The target was a DUF3077 domain-containing protein from Pseudomonadota.

Target sequence (residues unprefixed): MSKKKFHCQAVTHAGIKSISITDDTHHFCLTLEDAGNRLNALKEAIAIGKYPIAMELVNSCAKLMTGPTVKYYVTQHDAEKFLHSLDKALHH

Starting antibody Fv (heavy chain H: and light chain L:, each numbered sequentially): VH: QVQLQESGPGLVKPSQTLSLTCTVSGYSSISYYADNWIRQHPGKGLEWIGYIFQSGNTYYNPSLKSRVTISRDTSKNQFSLKLSSVTAADTAVYYCARQRGRLGYWGQGTLVTVSS VL: DVVMTQSPLSLPVTLGQPASISCRSSQSLQDEYGDNYLEWFQQRPGQSPRLLIYGASNLESGVPDRFSGSGSGTDFTLKISRVEAEDVGVYYCYQNRFDNPTFGQGTKLEIK

Predicted complex (target, then binder):
């Protein structure tokens, strides 16, 4: 059973806001739009109780970083923590 | 404490559009839910029509998809069903239901008869 | 689509006796973590459906503990340990593992 701890943080670089998502081994930079789409995907999966949540993360910030696409299977426990961290980053 | 109430015409003529609204009331903190339409034909069981998320994203039963639209009016705490080109086969009791992981909140149901 | 098959379709029961309703799905409702996406509903005459059991075996709040659910994968059972008059109605199993949720045909429970 896979457990993933995600840390999400709002980041501003050269006046452009983005969302940093970090797990134990990877770091992603997402546009606000892409991060918002991930937040909505988490909300929808939780609403209908379907776990684990298949989610692919990849850098979407222009010119900040090139990196791999990583596929996650997010459990119910991890999904709520991920959602709260991402929501906080997007709205504070 | 969440309460759902269906409303709309009980009689619809063939080829017209069936239109129903579900009003959601009662105490609720912000949570994550999907709002469903489900129907029950006379002498048959329950059939899922579709659901709409808080985001506005919709998912429909493939057998009905070409005729169904579900929409949301968040300002009125309402969601709606439109079913186009109805026939007598669409006569049923229509339920709205709110899902929070599990399908725990149901309206009382409203009968819609399709008849000339 | 996932076909949900209930048996029996009609279940006459004597008051105070146990009742058992079977539900079989055409595809497994169990995920790789052991969770089953199966719910049971009761519909009393003239009423809307009421959730009894979720996750195959978890009793919904406010439902009497004479109701229980069991099973996994493709075979599930709803049991009533002692049938009471208020239990008259139709019982449905329901799956929500796939994109098109589906219900069983219903089992009508009647008192003899």
């Amino acid at each position: 059973m896979s457990k993933k701890k995600f840390h999400c943080q709002a980041v501003t670089h050269a006046g452009i806001k983005s969302i940093s998502i970090t797990d134990d081994t990877h770091h992603f930079c997402l546009t606000l739009e892409d991060a918002g789409n991930r937040l909505n995907a988490l909300k929808e999966a939780i609403a209908i109780g379907k776990y684990p949540i298949a989610m692919e993360l990849v850098n979407s910030c222009a010119k900040l970083m090139t990196g791999p696409t990583v596929k996650y299977y997010v459990t119910q426990h991890d999904a709520e923590k991920f959602l709260h961290s991402l929501d906080k980053a997007l709205h504070h | 404490q969440v309460q759902l109430q269906e409303s709309g015409p009980g009689l619809v003529k063939p080829s017209q559009t069936l239109s129903l609204t579900c009003t959601v009331s009662g105490y609720s903190s912000i949570s994550y839910y999907a709002d469903n339409w489900i129907r029950q034909h006379p002498g048959k069981g329950l059939e899922w029509i579709g659901y709409i998320f808080q985001s506005g994203n919709t998912y429909y039963n493939p057998s009905l998809k070409s005729r169904v639209t579900i929409s949301r009016d968040t300002s009125k705490n309402q969601f709606s069903l439109k079913l186009s080109s109805v026939t007598a086969a669409d006569t049923a009791v229509y339920y709205c239901a709110r899902q929070r992981g599990r399908l725990g909140y149901w309206g009382q149901g409203t009968l819609v008869t399709v008849s000339s | 689509d996932v076909v949900m098959t209930q048996s029996p379709l009609s279940l006459p029961v004597t008051l105070g006796q146990p009742a058992s309703i079977s539900c079989r799905s055409s595809q497994s409702l169990q995920d790789e973590y052991g969770d089953n996406y199966l719910e049971w509903f009761q519909q009393r005459p003239g009423q809307s459906p009421r959730l009894l059991i979720y996750g195959a075996s978890n009793l919904e709040s406010g439902v009497p503990d004479r109701f229980s659910g069991s099973g996994s994968g493709t075979d599930f059972t709803l049991k009533i340990s002692r049938v009471e008059a208020e239990d008259v109605g139709v019982y449905y199993c329901y799956q929500n593992r796939f994109d098109n949720p589906t219900f069983g045909q219903g089992t009508k429970l009647e008192i003899k």

All structures, and every gain, loss or tie reported here, were computed rather than measured.

## Trial 1: Heavy positions 32 and 100

H:Y32H/H:R100Y replaced a tyrosine that lay against K43, I46 and L83 and an arginine that only grazed A47. The pair ranked better than the starting design and became the reference, the design on which further substitutions were made. H:H32 kept the tyrosine's contacts, and both new residues hydrogen-bonded to E80. Engaging that carboxylate probably helped, though neither substitution was tested alone.

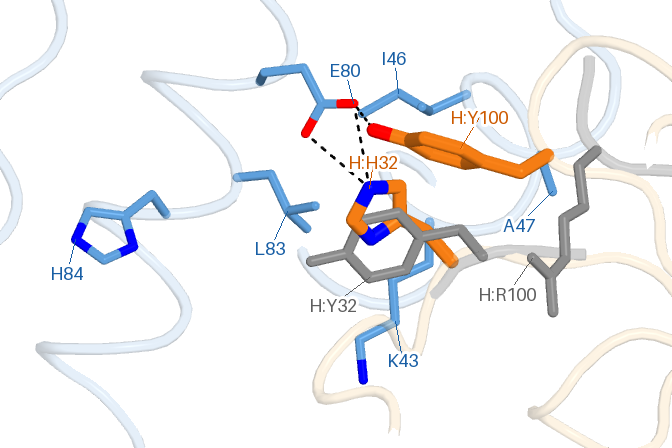
H:Y32H/H:R100Y near K43, I46, E80 and L83, with old side chains gray, new ones orange and target residues blue. These views use one predicted model apiece and draw its polar contacts as dashes; the text follows the consensus of the predictions, so the two can differ.

## Trial 2: Light positions 37 and 96

L:Y37F/L:N96L removed polar groups from a tyrosine resting on K50 and an asparagine hydrogen-bonded to the I48 backbone. Predicted binding was essentially unchanged, and the reference stayed. L:F37 still rested on K50, while L:L96 lost the hydrogen bond and merely brushed K50. New heavy-chain packing against N40 and I46 may have offset the loss.

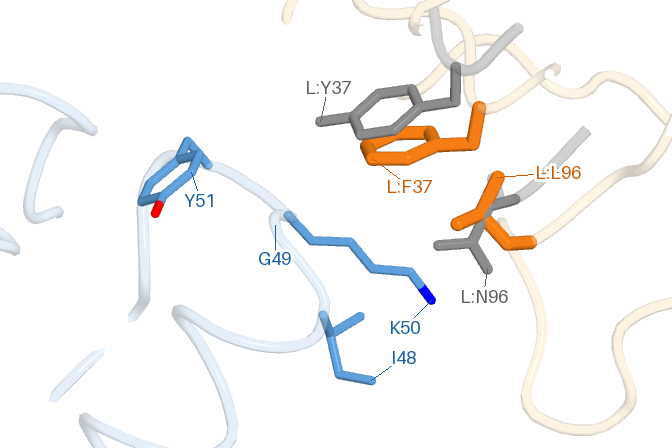
L:Y37F/L:N96L beside target residues I48 to Y51.

## Trial 3: Heavy position 53

H:F53L exchanged a CDR-H2 ring that covered E44, A47 and I48 for a branched aliphatic side chain. It scored below the reference and was dropped. Leucine reached only E44, and H:N57 stopped packing there. The ring's breadth seemed necessary to cover the nonpolar A47 and I48.

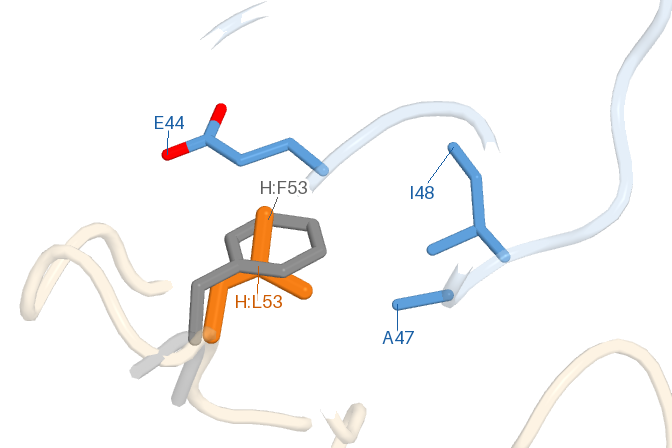
H:F53L with E44, A47 and I48.

## Trial 4: CDR-H3 and two light-chain rings

H:Y100W/H:G101K/L:Y37F/L:F98H altered four contacts. H:Y100 had hydrogen-bonded to E80, H:G101 had paired backbones with A47, L:Y37 had leaned on K50, and L:F98 had made a backbone hydrogen bond with K50.

The set was predicted to destabilize the complex and was not kept. H:K101 preserved the backbone bond and added a salt bridge to E80, but H:W100 and L:H98 lost their hydrogen bonds, and L:F37 shifted to G49. The new charge pair apparently could not make up for the other changes.

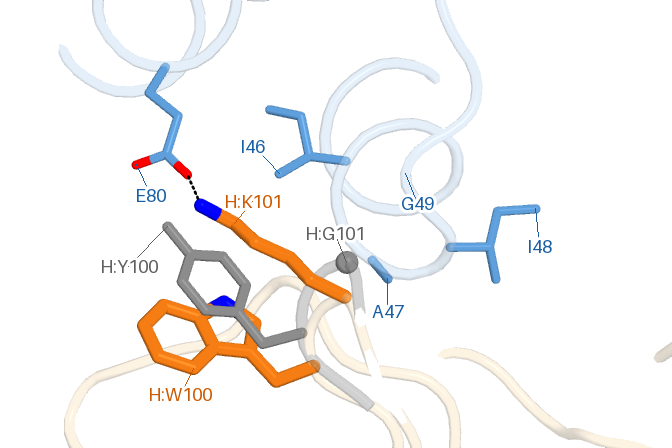
H:Y100W/H:G101K near I46, A47 and E80.

## Trial 5: Heavy positions 32 and 99

Before H:H32R/H:Q99L, the histidine touched K43, I46 and L83 and hydrogen-bonded to E80, while the glutamine sat against I48. Predicted binding was weaker, so the reference held. H:R32 formed a salt bridge with E80 and H:L99 still touched I48, but H:Y100 lost its bond to E80. The cost could have come from that rearrangement or from removing the glutamine's amide, and the trial did not separate them.

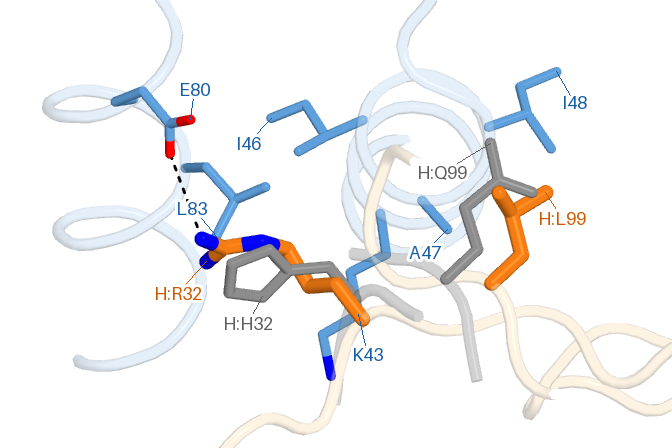
H:H32R/H:Q99L with K43, I46, I48, E80 and L83.

## Trial 6: CDR-H2 and CDR-H3

H:F53N/H:N57D/H:Q99W/H:Y100R replaced, respectively, the ring over E44, A47 and I48, a hydrogen-bond partner of E44, a neighbor of I48 and a hydrogen-bond partner of E80. The variant ranked far worse and was discarded. It could not be placed reliably on the target, so no contacts explained the result. Lost nonpolar cover, an acid near E44 and crowding by tryptophan were all plausible causes.

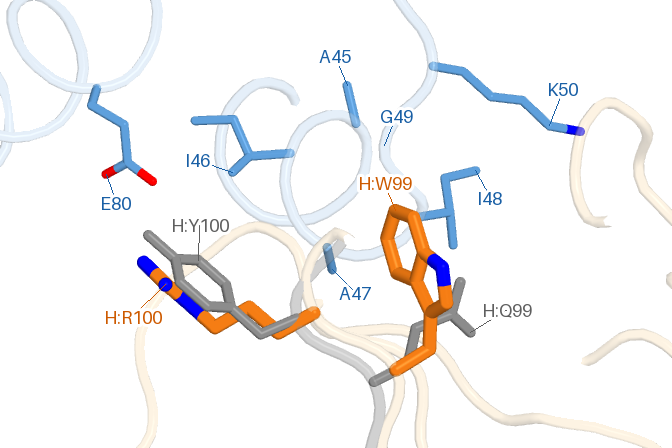
H:Q99W/H:Y100R laid onto the earlier design's pose, near A47, I48 and E80.

## Trial 7: Heavy position 100 and light position 97

H:Y100F/L:R97G changed the tyrosine bonded to E80 and an arginine that made a backbone hydrogen bond with K50. The variant scored about level with the reference, which was retained. Both bonds disappeared, leaving only glancing contacts with A47 and K50. Neither bond therefore appeared essential in this setting, perhaps because other binder residues also engaged E80 and K50.

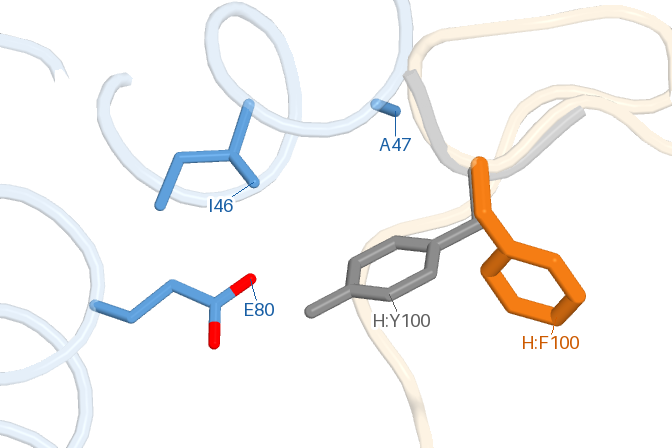
H:Y100F beside I46, A47 and E80.

## Trial 8: CDR-H2, CDR-H3 and CDR-L1

H:F53L/H:Q54W/H:Q99L/L:Y33V combined two earlier leucine substitutions, both at residues touching I48, with changes to a glutamine that skimmed K43 and a tyrosine lying on P52. Predicted binding was far weaker, and the set was rejected. No trustworthy bound arrangement emerged. H:F53L had already been unfavorable alone and probably contributed, but the share of the others was unknown.

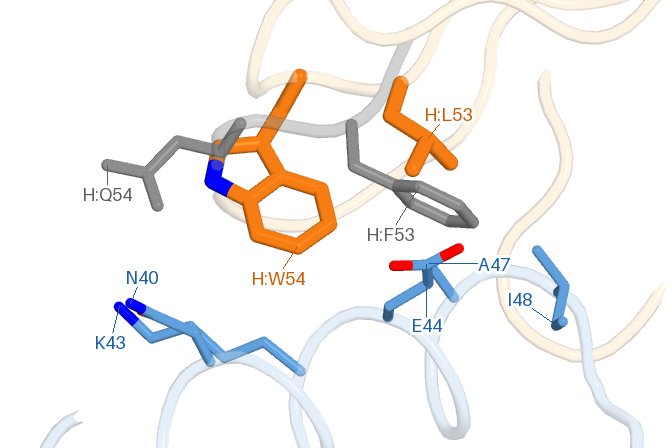
H:F53L/H:Q54W with N40, K43, E44, A47 and I48.

## Trial 9: Heavy positions 31 and 101

H:S31D/H:G101H replaced a serine hydrogen-bonded to K43 and the glycine paired with the A47 backbone. The expected effect was neutral, and neither was carried forward. H:D31 made a salt bridge with K43, while H:H101 kept the backbone bond and reached the target's Y51. The cost of stripping water from these polar groups may have cancelled the added contacts.

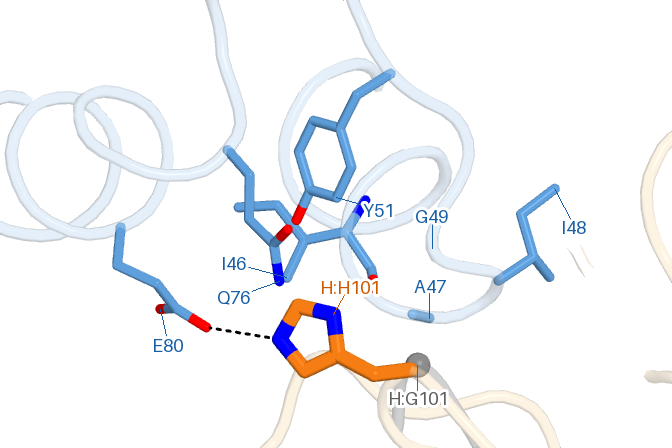
H:G101H near target residues A47, Y51, Q76 and E80.

## Trial 10: Tyrosine at heavy position 53

H:F53Y added a hydroxyl to the ring spanning E44, A47 and I48. It was predicted to destabilize the complex greatly, so phenylalanine stayed. The tyrosine hydrogen-bonded to the E44 backbone but left I48. H:S55 lost its bond to E44, H:N57 its packing there, and H:H32 its contact with I46, although new contacts formed elsewhere. Accommodating the hydroxyl probably disturbed a closely fitted patch. Like leucine, tyrosine failed to cover I48.

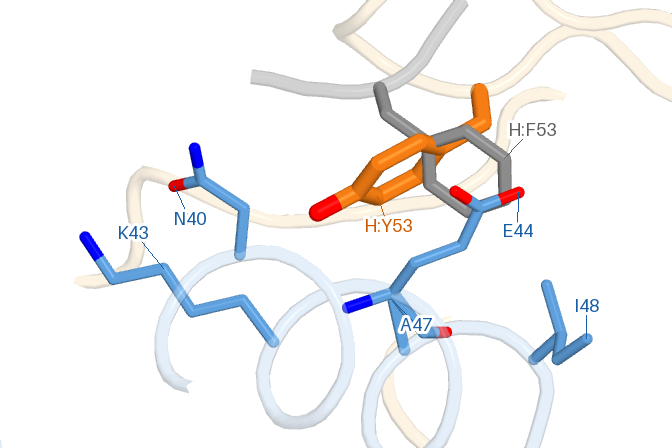
H:F53Y among N40, K43, E44, A47 and I48.

## Trial 11: Threonine at heavy position 51

H:Y51T shortened another CDR-H2 aromatic residue that pressed against I48. The variant scored far below the reference and was set aside. Threonine made no lasting target contact, and L:N96 lost its bond to the I48 backbone. The smaller side chain probably left a gap beside the isoleucine.

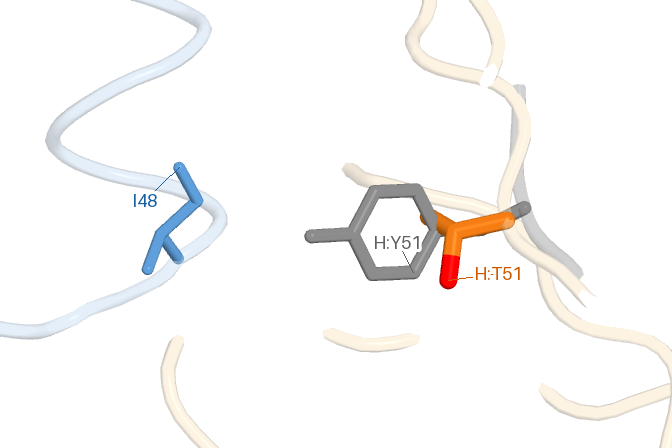
H:Y51T and the target's I48.

## Trial 12: Serine at heavy position 51

H:Y51S put a still smaller residue in place of the same ring against I48. It was expected to hurt substantially, and tyrosine was retained. Serine also failed to hold a target contact, though H:Y59 gained a hydrogen bond to E44 and H:S55 touched N40. Both replacements carried a hydroxyl, which suggested that the ring's bulk and reach were what mattered.

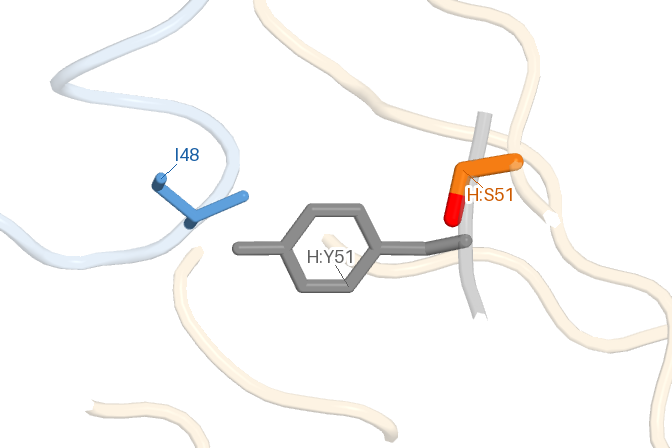
H:Y51S and the target's I48.

## Trial 13: Light position 35

L:D35N neutralized a CDR-L1 aspartate that had no persistent target contact. Predicted binding was stronger, and this became the reference. L:N35 hydrogen-bonded to the backbone of the target's Y51. L:N96 traded its I48 bond for a backbone bond with K50, and H:Y100 settled against I46. An amide can donate a hydrogen bond to a backbone carbonyl where a carboxylate cannot, which may explain the gain.

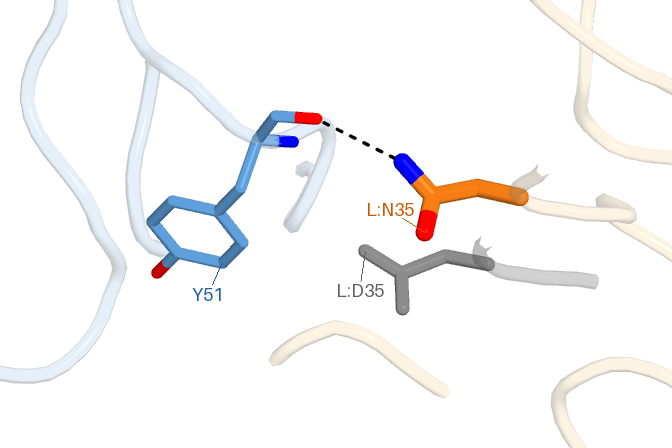
L:D35N and the target's Y51.

## Trial 14: CDR-H1, CDR-H2 and CDR-L1

H:S31T/H:F53L/L:Y33V/L:Y37F changed a serine that now only grazed K43, the ring over E44, A47 and I48, and the tyrosines on P52 and K50. The set ranked far worse and was not adopted. H:T31 and L:V33 held no stable contacts, H:L53 again reached only E44, and L:F37 stayed on K50. L:N96 also lost its K50 bond. Uncovering A47, I48 and P52 together was a likely cause.

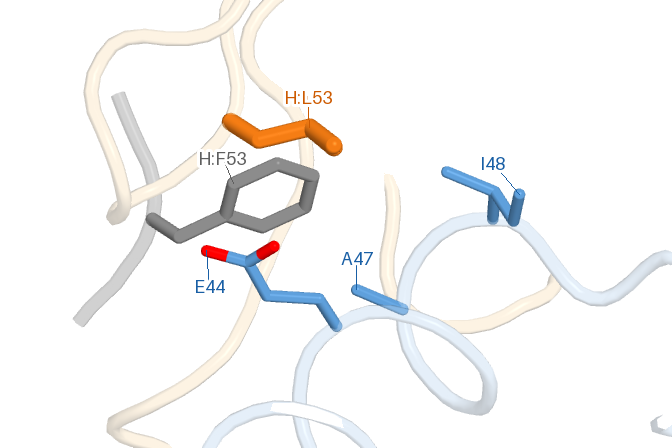
H:F53L shown against E44, A47 and I48.

## Trial 15: CDR-H1 and CDR-H2

H:H32R/H:D35W/H:Q54E/H:Y59N involved two contacting residues. The histidine touched K43, I46 and L83 and bonded to E80, and the glutamine skimmed K43. H:D35 and H:Y59 had no consistent target partner.

The set scored above the reference and replaced it. H:R32 kept the packing, formed a salt bridge with E80 and paired backbones with A47, while H:E54 formed a salt bridge with K43. H:I30 reached L83, and H:Y100 bonded to Q76 while retaining E80. The complementary charges plausibly helped, but H:W35 and H:N59, still without firm target contacts, could have shaped the loops. H:H32R had also been part of the unfavorable pair in trial 5, so it could not be credited alone.

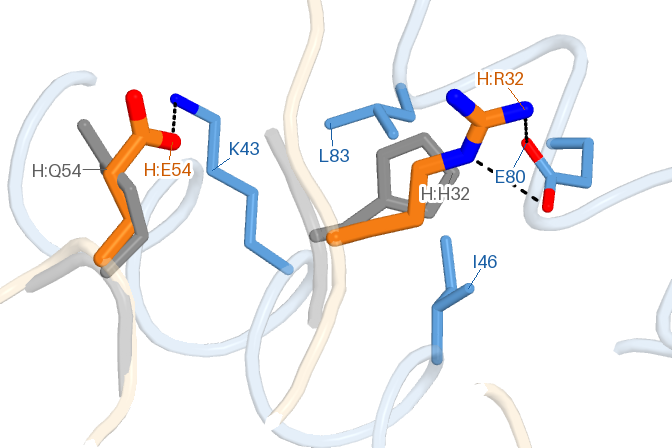
H:H32R/H:Q54E with K43, I46, E80 and L83.

## The final design

The trial 15 design was the best overall and ranked far better than the start. It carried H:Y32R/H:D35W/H:Q54E/H:Y59N/H:R100Y/L:D35N, and its interface was modelled with confidence.

Final sequence: VH: QVQLQESGPGLVKPSQTLSLTCTVSGYSSISRYAWNWIRQHPGKGLEWIGYIFESGNTNYNPSLKSRVTISRDTSKNQFSLKLSSVTAADTAVYYCARQYGRLGYWGQGTLVTVSS VL: DVVMTQSPLSLPVTLGQPASISCRSSQSLQDEYGNNYLEWFQQRPGQSPRLLIYGASNLESGVPDRFSGSGSGTDFTLKISRVEAEDVGVYYCYQNRFDNPTFGQGTKLEIK

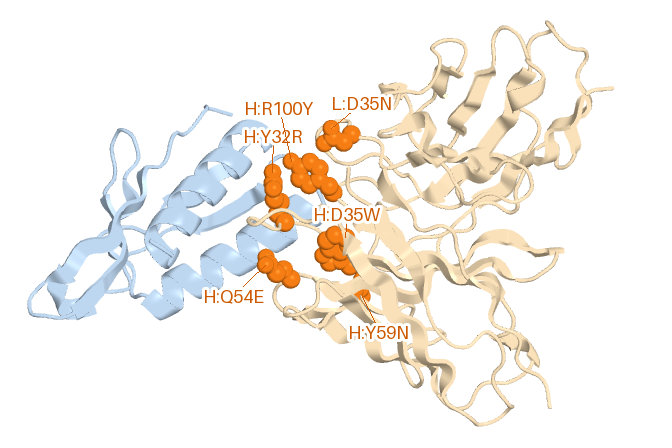
The final complex, with the target pale blue, the binder pale orange and side chains that differ from the start as orange spheres.

## What the predictions favored

The clearest preference was for aromatic cover over I48, from tyrosine at H:51 and phenylalanine at H:53. Beside them, the small polar H:S55 and H:N57 hydrogen-bonded to E44.

Around that core, the predictions favored a combination that placed arginine at H:32 against E80 and glutamate at H:54 against K43. Tyrosine at H:100 reached Q76 and E80, although its hydroxyl had appeared dispensable earlier. Along the target's K50 to P52 loop, a neutral amide was preferred to an acid at L:35, with L:Y33 and L:Y37 supplying packing and L:96 and L:97 making backbone hydrogen bonds.

The substitutions to avoid were small residues at H:51 and either leucine or tyrosine at H:53. Every set containing a replacement of H:Q99 also ranked worse, though that position was never tested alone. Extra salt bridges did not guarantee stronger predicted binding, and new hydrogen bonds never rescued a design that had lost a ring's contact with I48.